# Designing a minibinder for polyketide cyclase

The target is polyketide cyclase.

Target sequence: MTTPPPLPVPVAAALEAASAGNTEDFLAAFAPQGAVDDWGRLFRGHDAIRRWSDAEFIGKEVTLRVTGTRTEGPTTTVSAEVGGKGFNGPSDFAFTVEGAHILLMRITG

Starting binder sequence: SSELIDAMFQLAAEELHERYGVPESTGMRVLNQVRKLAGGRPVSELRDELFERIKGLDPDLPDEAANFILDSAEEALQ

This is the structural model for those sequences.
């Protein structure tokens, strides 16, 4: 029996906040210059991330059931089964962490 | 080539957004799931199964958008 490595603190915070519908806590996990890259659509800074999240992520009542994690250097990739009022299915969330904050959350499949 | 398929998917996702209001990211997600589910088989052979799978991937997706996705995937993956 193996224990998965713990997620970096800001990654765990972002996932928990998203699942809880807590937009302010979600944004706080990102550096001020941090970004979301949603299949090549880039949203840089807290204002842009908030608008995207309201329209397409937390605003769609996203749920995330983690199915796997992998860390390579500063990047932790979280595979999850996504649910909610939008896309329902598998996605990969690649988080690049710098210090105590997320610099980039890249979403692919 | 994989580069050509990716480019065709991006164009399809842009058109899907323009026609039906589907976010481009949703279009890319669904197109790529169709690619994986087809597993190298022609989309035309799997169309009914893939349609039902698409409706499961995005329950709010209109039927016409799902059919556009299948047409786009069929063209790109042939």
């Amino acid at each position: 029996m193996t224990t998965p490595p713990p997620l970096p603190v800001p990654v765990a915070a972002a996932l928990e906040a998203a699942s809880a519908g807590n937009t302010e806590d979600f944004l706080a996990a990102f550096a001020p210059q941090g970004a979301v890259d949603d299949w090549g659509r880039l949203f840089r800074g807290h204002d842009a991330i908030r608008r995207w999240s309201d329209a397409e992520f937390i605003g769609k009542e996203v749920t995330l059931r983690v199915t796997g994690t992998r860390t390579e250097g500063p990047t932790t990739t979280v595979s999850a089964e996504v649910g909610g009022k939008g896309f329902n299915g598998p996605s990969d969330f690649a988080f690049t962490v710098e210090g105590a904050h997320i610099l980039l959350m890249r979403i692919t499949g | 080539s994989s580069e050509l398929i990716d480019a065709m998917f991006q164009l399809a996702a842009e058109e899907l957004h323009e026609r039906y209001g589907v976010p481009e990211s949703t279009g890319m997600r669904v197109l790529n799931q169709v690619r994986k589910l087809a597993g190298g088989r022609p989309v035309s052979e799997l169309r009914d199964e893939l349609f039902e799978r698409i409706k499961g991937l995005d329950p709010d997706l209109p039927d016409e958008a799902a059919n556009f996705i299948l047409d786009s995937a069929e063209e790109a993956l042939q």

All structures and binding changes here are computed predictions, not measurements.

## 1. Thr26 to Asp

Is replacing the binder's Thr26 with Asp an upgrade over the starting design?

Result: No, it's a predicted downgrade.

Thr26, in helix 2, has no steady contact with the target, yet with Asp the binder cannot be placed confidently. The contacts don't explain why. The starting design remains the incumbent, the best so far and the basis for the next replacement.

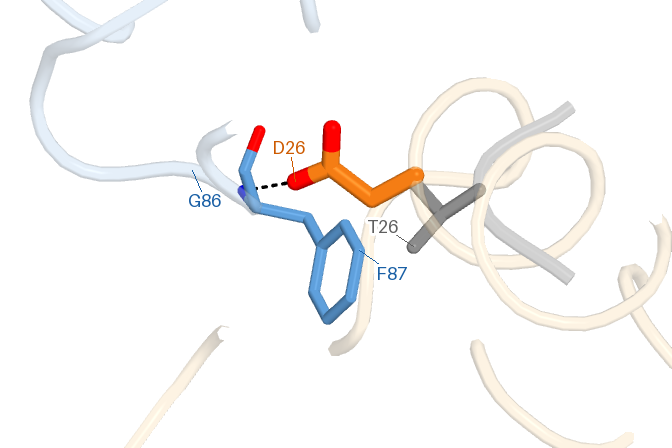
Thr26 to Asp, with the old side chain in gray, the new one in orange, and target residues Gly86 and Phe87 in blue. Each close-up shows one of several predicted models, with close polar atoms joined by dashes; the text goes by what most predictions agree on, which may be fewer bonds.

## 2. Pro23 to Lys

Is Pro23 to Lys likely to hurt the interaction?

Result: Yes, it is predicted to hurt.

This loop proline rests against the target's Glu56. Lysine could in principle pair with that acid, but no reliable complex emerges. Proline's rigidity may matter more here than a complementary charge.

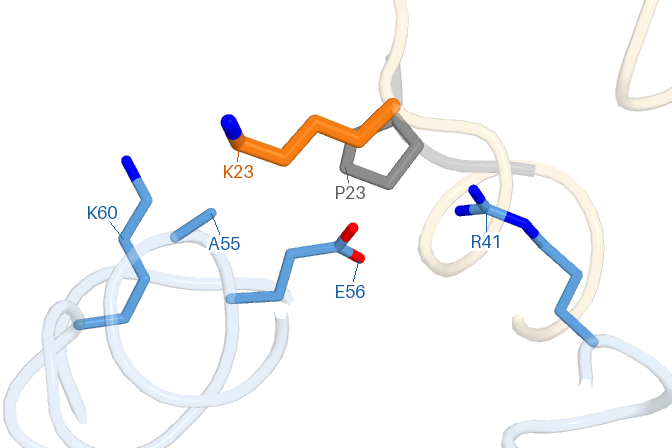
Pro23 to Lys, with target residues Arg41, Ala55, Glu56 and Lys60.

## 3. Gln33 to Met

Does Gln33 to Met weaken the interaction?

Result: Yes, the modelled interaction weakens.

Gln33, in helix 2, lies against the target's Pro90. Methionine has a similar reach but lacks the polar amide, and it leaves the binder's position uncertain. Length alone seems insufficient.

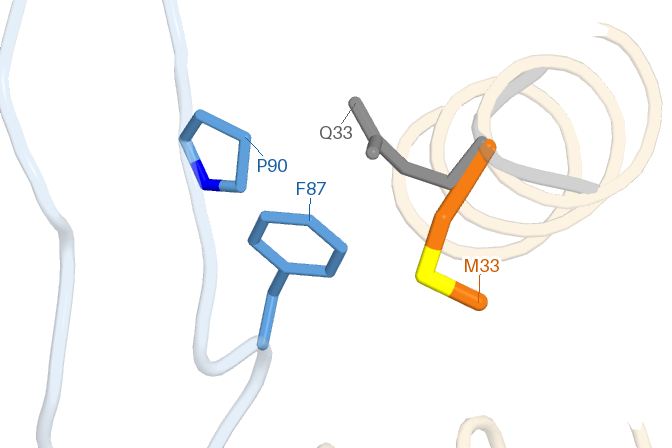
Gln33 to Met, overlaid on the incumbent's pose, with target residues Phe87 and Pro90.

## 4. Leu57 to Asn

If Leu57 to Asn were the only difference from the incumbent, would binding stay the same?

Result: No, predicted binding would decrease.

Leu57, in helix 3, presses against the target's Phe87 and forms a backbone-to-backbone hydrogen bond with the target's Asn88. Asparagine yields no dependable arrangement, probably because a polar amide is a poor substitute for leucine beside an aromatic ring.

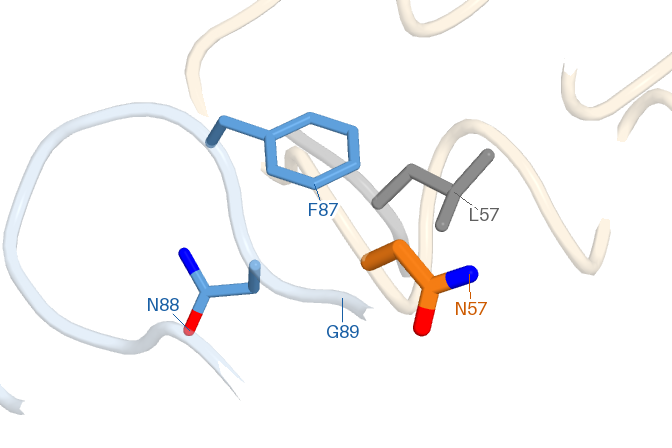
Leu57 to Asn, overlaid on the incumbent's pose, with target residues Phe87, Asn88 and Gly89.

## 5. Ser25 to Thr

Weaker or stronger: the binder with Ser25 to Thr?

Result: Weaker, by prediction.

From helix 2, Ser25 hydrogen-bonds to the target's Asp38 and Glu56 and nestles against its Asp38 and Trp39. Threonine keeps the hydroxyl, yet the complex becomes uncertain. Its extra methyl group may crowd the site or suit the helix less well.

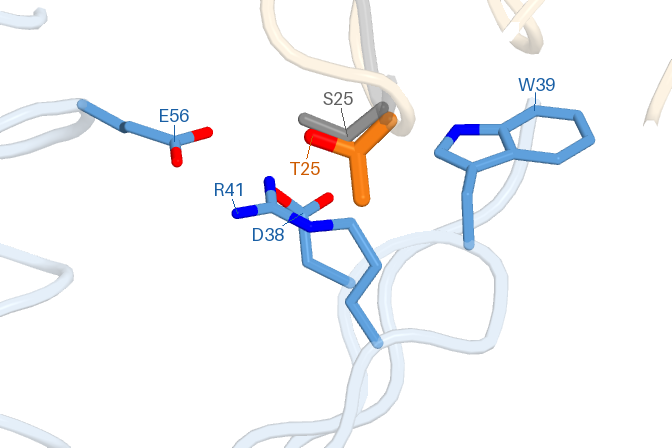
Ser25 to Thr, overlaid on the incumbent's pose, with target residues Asp38, Trp39, Arg41 and Glu56.

## 6. Ser25 to His

Is Ser25 to His an upgrade over the incumbent?

Result: No, it's a computed downgrade.

Histidine can form hydrogen bonds, but the binder finds no convincing placement with it. A ring probably cannot fit where serine's small hydroxyl meets the target's Asp38 and Glu56.

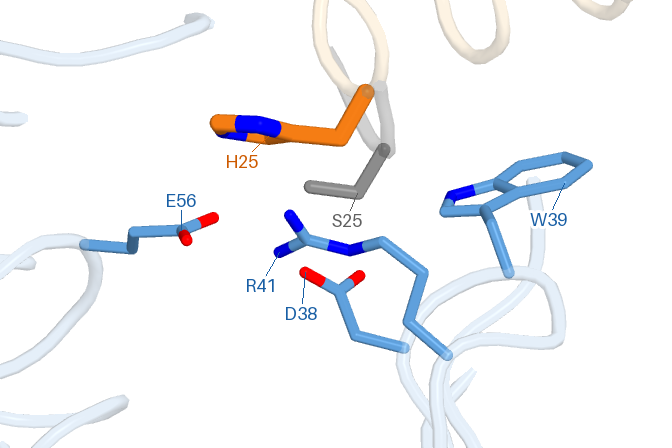
Ser25 to His, with target residues Asp38, Trp39, Arg41 and Glu56.

## 7. Arg29 to Val

Is Arg29 to Val likely to hurt the interaction?

Result: Yes, it is expected to hurt.

Arg29, in helix 2, forms a salt bridge with the target's Asp38 and lies against its Trp39 and Phe87. Short, uncharged valine offers neither the charge nor the reach, which may be why no clear binding mode remains.

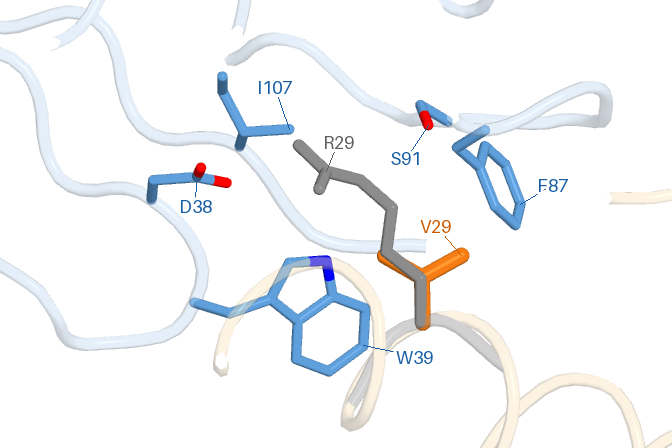
Arg29 to Val, overlaid on the incumbent's pose, with target residues including Asp38, Trp39 and Phe87.

## 8. Gln33 to Trp

Does Gln33 to Trp weaken the interaction?

Result: Yes, it weakens the predicted interaction.

Aromatic rings often stack well on proline, but putting tryptophan where glutamine meets the target's Pro90 leaves the complex in doubt. The rigid ring may be too bulky for this spot.

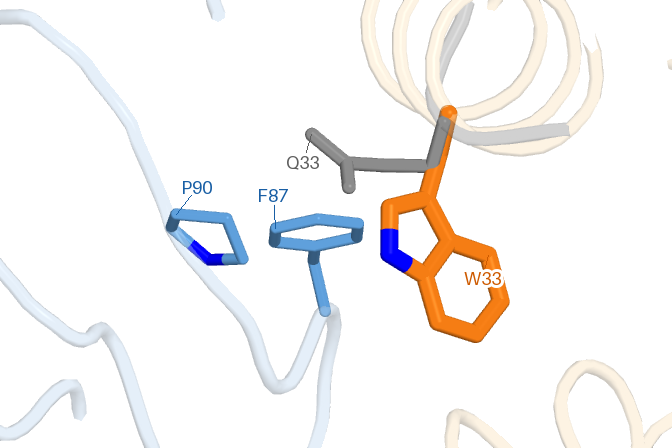
Gln33 to Trp, overlaid on the incumbent's pose, with target residues Phe87 and Pro90.

## 9. Gln33 to Ala

With Gln33 to Ala as the only change, would binding stay the same?

Result: No, computed binding would decrease.

Alanine is probably too short to reach the target's Pro90, and the binder has no reliable placement. Smaller, larger and similarly sized replacements all fare worse, suggesting that glutamine's combination of length and polarity matters.

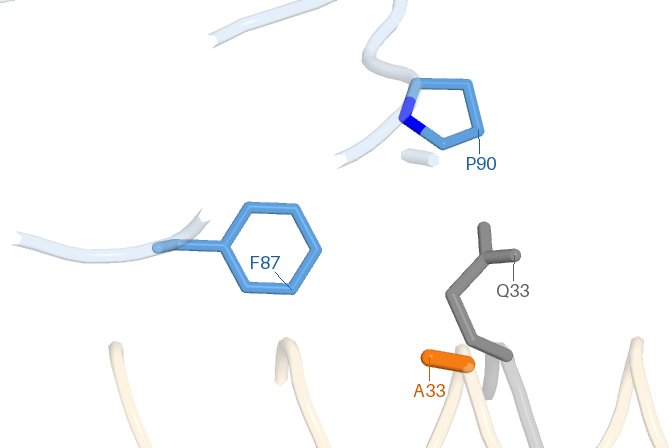
Gln33 to Ala, with target residues Phe87 and Pro90.

## 10. Arg29 to Lys

Weaker or stronger: the binder with Arg29 to Lys?

Result: Weaker, as modelled.

Lysine keeps the positive charge, yet gives no trustworthy complex. Arginine's flat guanidinium group may be what lets it pair with the target's Asp38 while lying against the nearby aromatic rings.

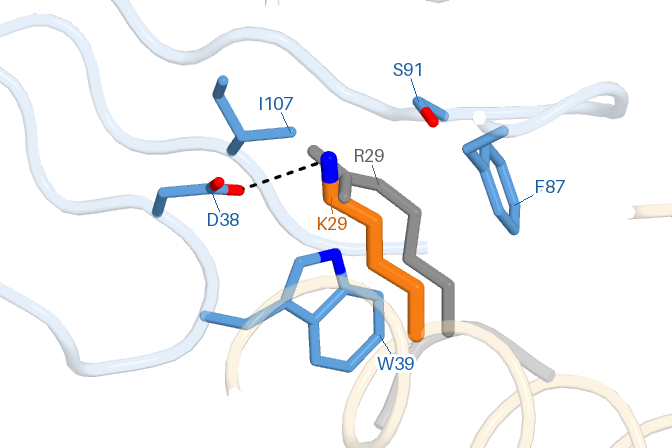
Arg29 to Lys, with target residues including Asp38, Trp39 and Phe87.

## 11. Pro59 to Gln

Is Pro59 to Gln an upgrade over the incumbent?

Result: No, it's a predicted sideways move.

Pro59 sits in a loop and only grazes the target's Asn88, while glutamine makes no lasting contact. Little seems to depend on that touch, and the replacement is not kept.

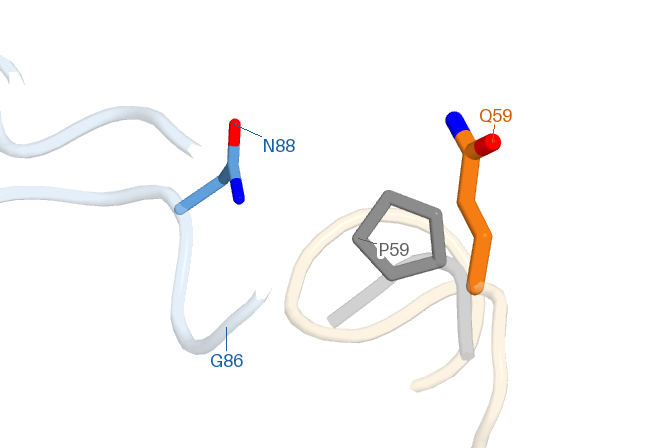
Pro59 to Gln, with target residues Gly86 and Asn88.

## 12. Ser25 to Tyr

Is Ser25 to Tyr likely to hurt the interaction?

Result: Yes, the prediction is that it hurts.

Tyrosine carries its hydroxyl at the end of a large ring, probably too far out to reproduce serine's bonds to the target's Asp38 and Glu56. As with threonine and histidine, the binder's placement becomes unclear.

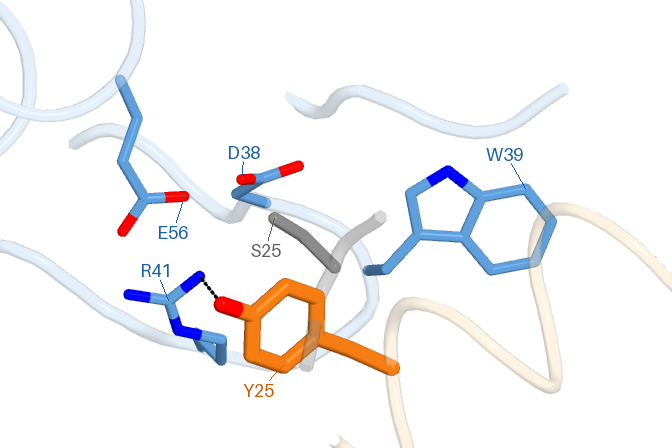
Ser25 to Tyr, with target residues Asp38, Trp39, Arg41 and Glu56.

## 13. Arg29 to Leu

Does Arg29 to Leu weaken the interaction?

Result: Yes, the computed interaction weakens.

Leucine might suit the target's Trp39 and Phe87, but it cannot form a salt bridge with the target's Asp38, and no convincing complex results. Taken with valine and lysine, this suggests the site needs both arginine's charge and its shape.

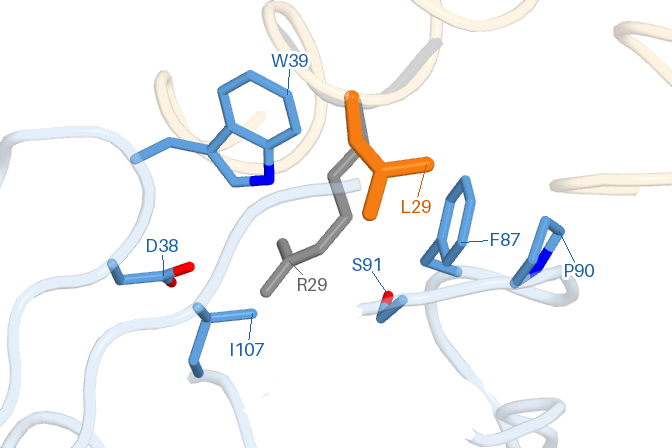
Arg29 to Leu, overlaid on the incumbent's pose, with target residues including Asp38, Trp39 and Phe87.

## 14. Asp58 to Leu

If Asp58 to Leu were the only difference from the incumbent, would binding stay the same?

Result: No, predicted binding would increase greatly.

In the loop after helix 3, Asp58 only brushes the target's Gly86. Leucine keeps that touch and adds a light one with the target's Phe87. Elsewhere, the binder's Ser25 gains a hydrogen bond to the backbone of target Asp38 and loses the one to target Glu56.

A hydrophobic side chain plausibly suits the aromatic ring better than a carboxylate does, though such light contact hardly explains the whole gain. This design becomes the incumbent.

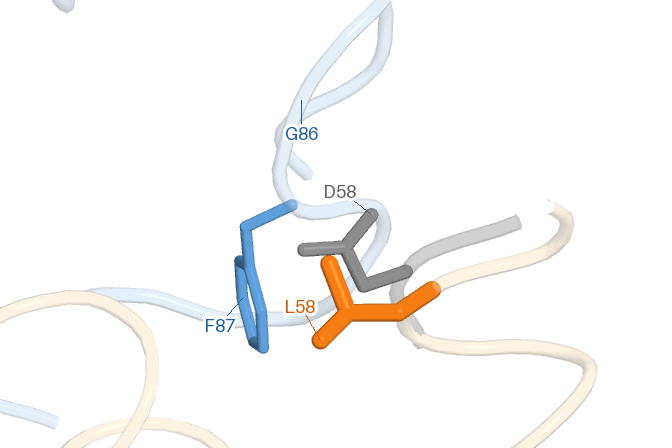
Asp58 to Leu, with target residues Gly86 and Phe87.

## 15. Ser25 to Gly

Weaker or stronger: the binder with Ser25 to Gly?

Result: Much weaker, by prediction.

In the incumbent, Ser25 hydrogen-bonds to the target's Arg41 and to both the side chain and backbone of its Asp38. Glycine loses these bonds and merely skims the target's Asp38, Arg41 and Glu56. Being small is apparently not enough without the hydroxyl, so serine stays.

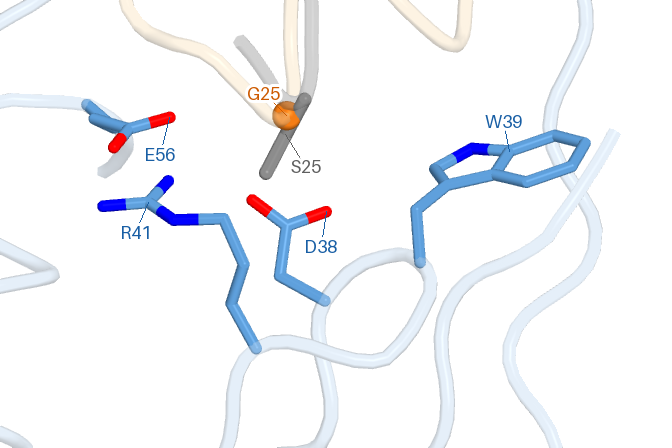
Ser25 to Gly, with target residues Asp38, Trp39, Arg41 and Glu56.

## 16. Leu58 to Gly

Is Leu58 to Gly an upgrade over the incumbent?

Result: No, it's a large predicted downgrade.

Glycine removes the side chain that brushes the target's Gly86 and Phe87, and the complex is no longer well defined. Leucine's benefit therefore seems to go beyond removing aspartate's charge, although glycine may also loosen the loop.

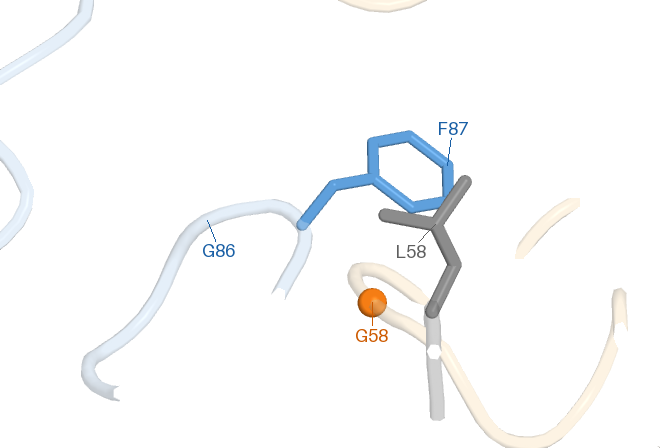
Leu58 to Gly, with target residues Gly86 and Phe87.

## 17. Asp6 to Leu

Is Asp6 to Leu likely to hurt the interaction?

Result: No, it is predicted to help.

Neither side chain at this helix 1 position makes steady contact with the target. Elsewhere, the binder's Asn32 gains a hydrogen bond to the backbone of target Gly109. The effect is presumably indirect, perhaps because leucine favors a helix more than aspartate does. Leu6 joins Leu58 in the incumbent.

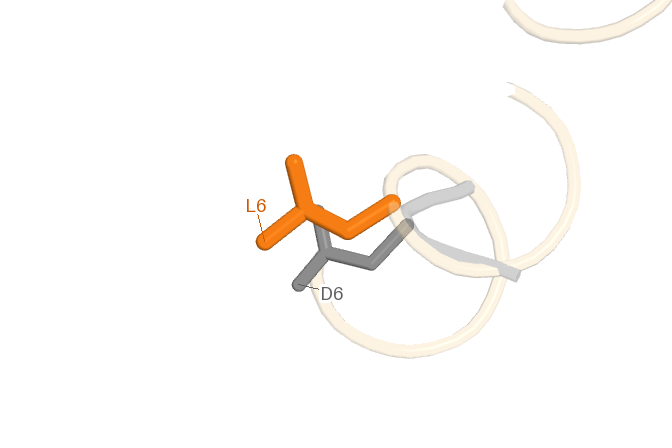
Asp6 to Leu, with no target residue close enough to be drawn.

## 18. Thr26 to Asp

Does Thr26 to Asp weaken the current incumbent's interaction with the target?

Result: No, the modelled interaction tightens.

Threonine and aspartate both just graze the target's Phe87, and the binder's Asn32 loses its bond to target Gly109, so the contacts don't account for the gain. The same replacement fares worse in design 1, without Leu6 and Leu58, showing that its effect depends on the rest of the binder. Asp26 is carried forward.

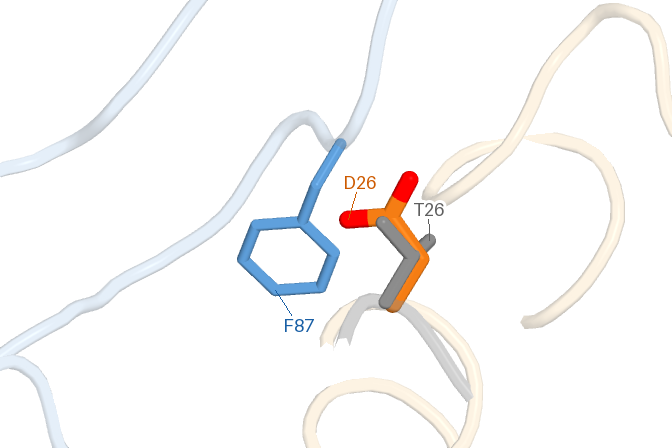
Thr26 to Asp, with target residue Phe87.

## 19. Leu57 to Ser

With Leu57 to Ser as the only change, would binding stay the same?

Result: No, predicted binding would fall sharply.

Serine still contacts the target's Phe87, keeps the backbone bond with its Asn88, and even adds a hydrogen bond to that residue's backbone. Meanwhile, the binder's Gln33 loses its contact with target Pro90. As with asparagine, a polar group seems unable to stand in for leucine's hydrophobic bulk, and the incumbent stays.

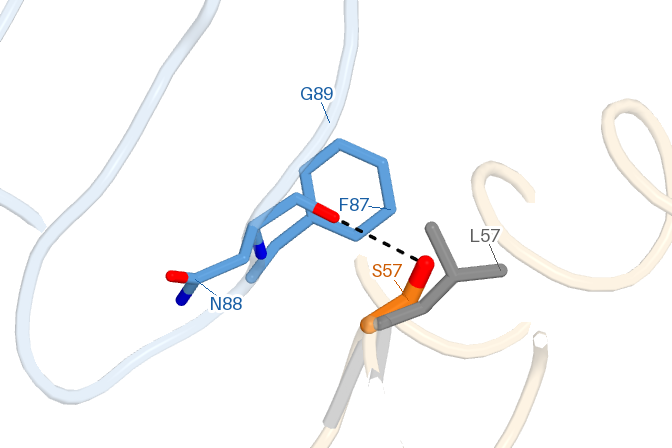
Leu57 to Ser, with target residues Phe87, Asn88 and Gly89.

## What this target wants from a binder

The best of the series is design 18, which combines Asp6 to Leu, Thr26 to Asp and Asp58 to Leu. Its interface is confidently modelled, and its predicted binding is far better than the starting design's.

Final binder sequence: SSELILAMFQLAAEELHERYGVPESDGMRVLNQVRKLAGGRPVSELRDELFERIKGLLPDLPDEAANFILDSAEEALQ

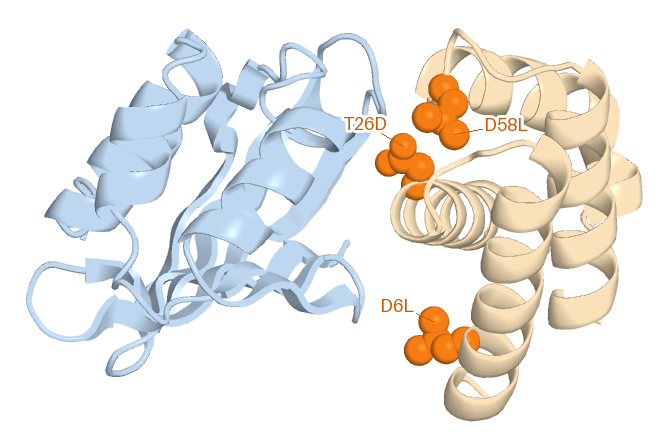
The whole final complex, with the target in pale blue, the binder in pale orange and the side chains that differ from the start as orange spheres.

The predictions favor a precise polar fit around the target's Asp38. On the binder, that means serine's small hydroxyl at position 25 and arginine at 29, which supplies a salt bridge while lying against the target's Trp39 and Phe87.

They also favor hydrophobic cover for those rings. The binder's Val30, Leu57 and Leu58 all sit against target Phe87 in the final complex, and Leu57's backbone bonds to target Asn88. The binder's Met28 and Asn32 meet target Trp39, though they and Val30 are untested. Pro23 against target Glu56, and Gln33 against target Phe87 and Pro90, are worth keeping.

The predictions argue against enlarging or removing the binder's side chain at 25, treating lysine as equivalent to arginine at 29, putting a nonpolar residue at 33, or using small or polar residues at 57 and 58. Leu6 and Asp26 help without a clear contact to explain it, so they are best judged afresh in any other binder.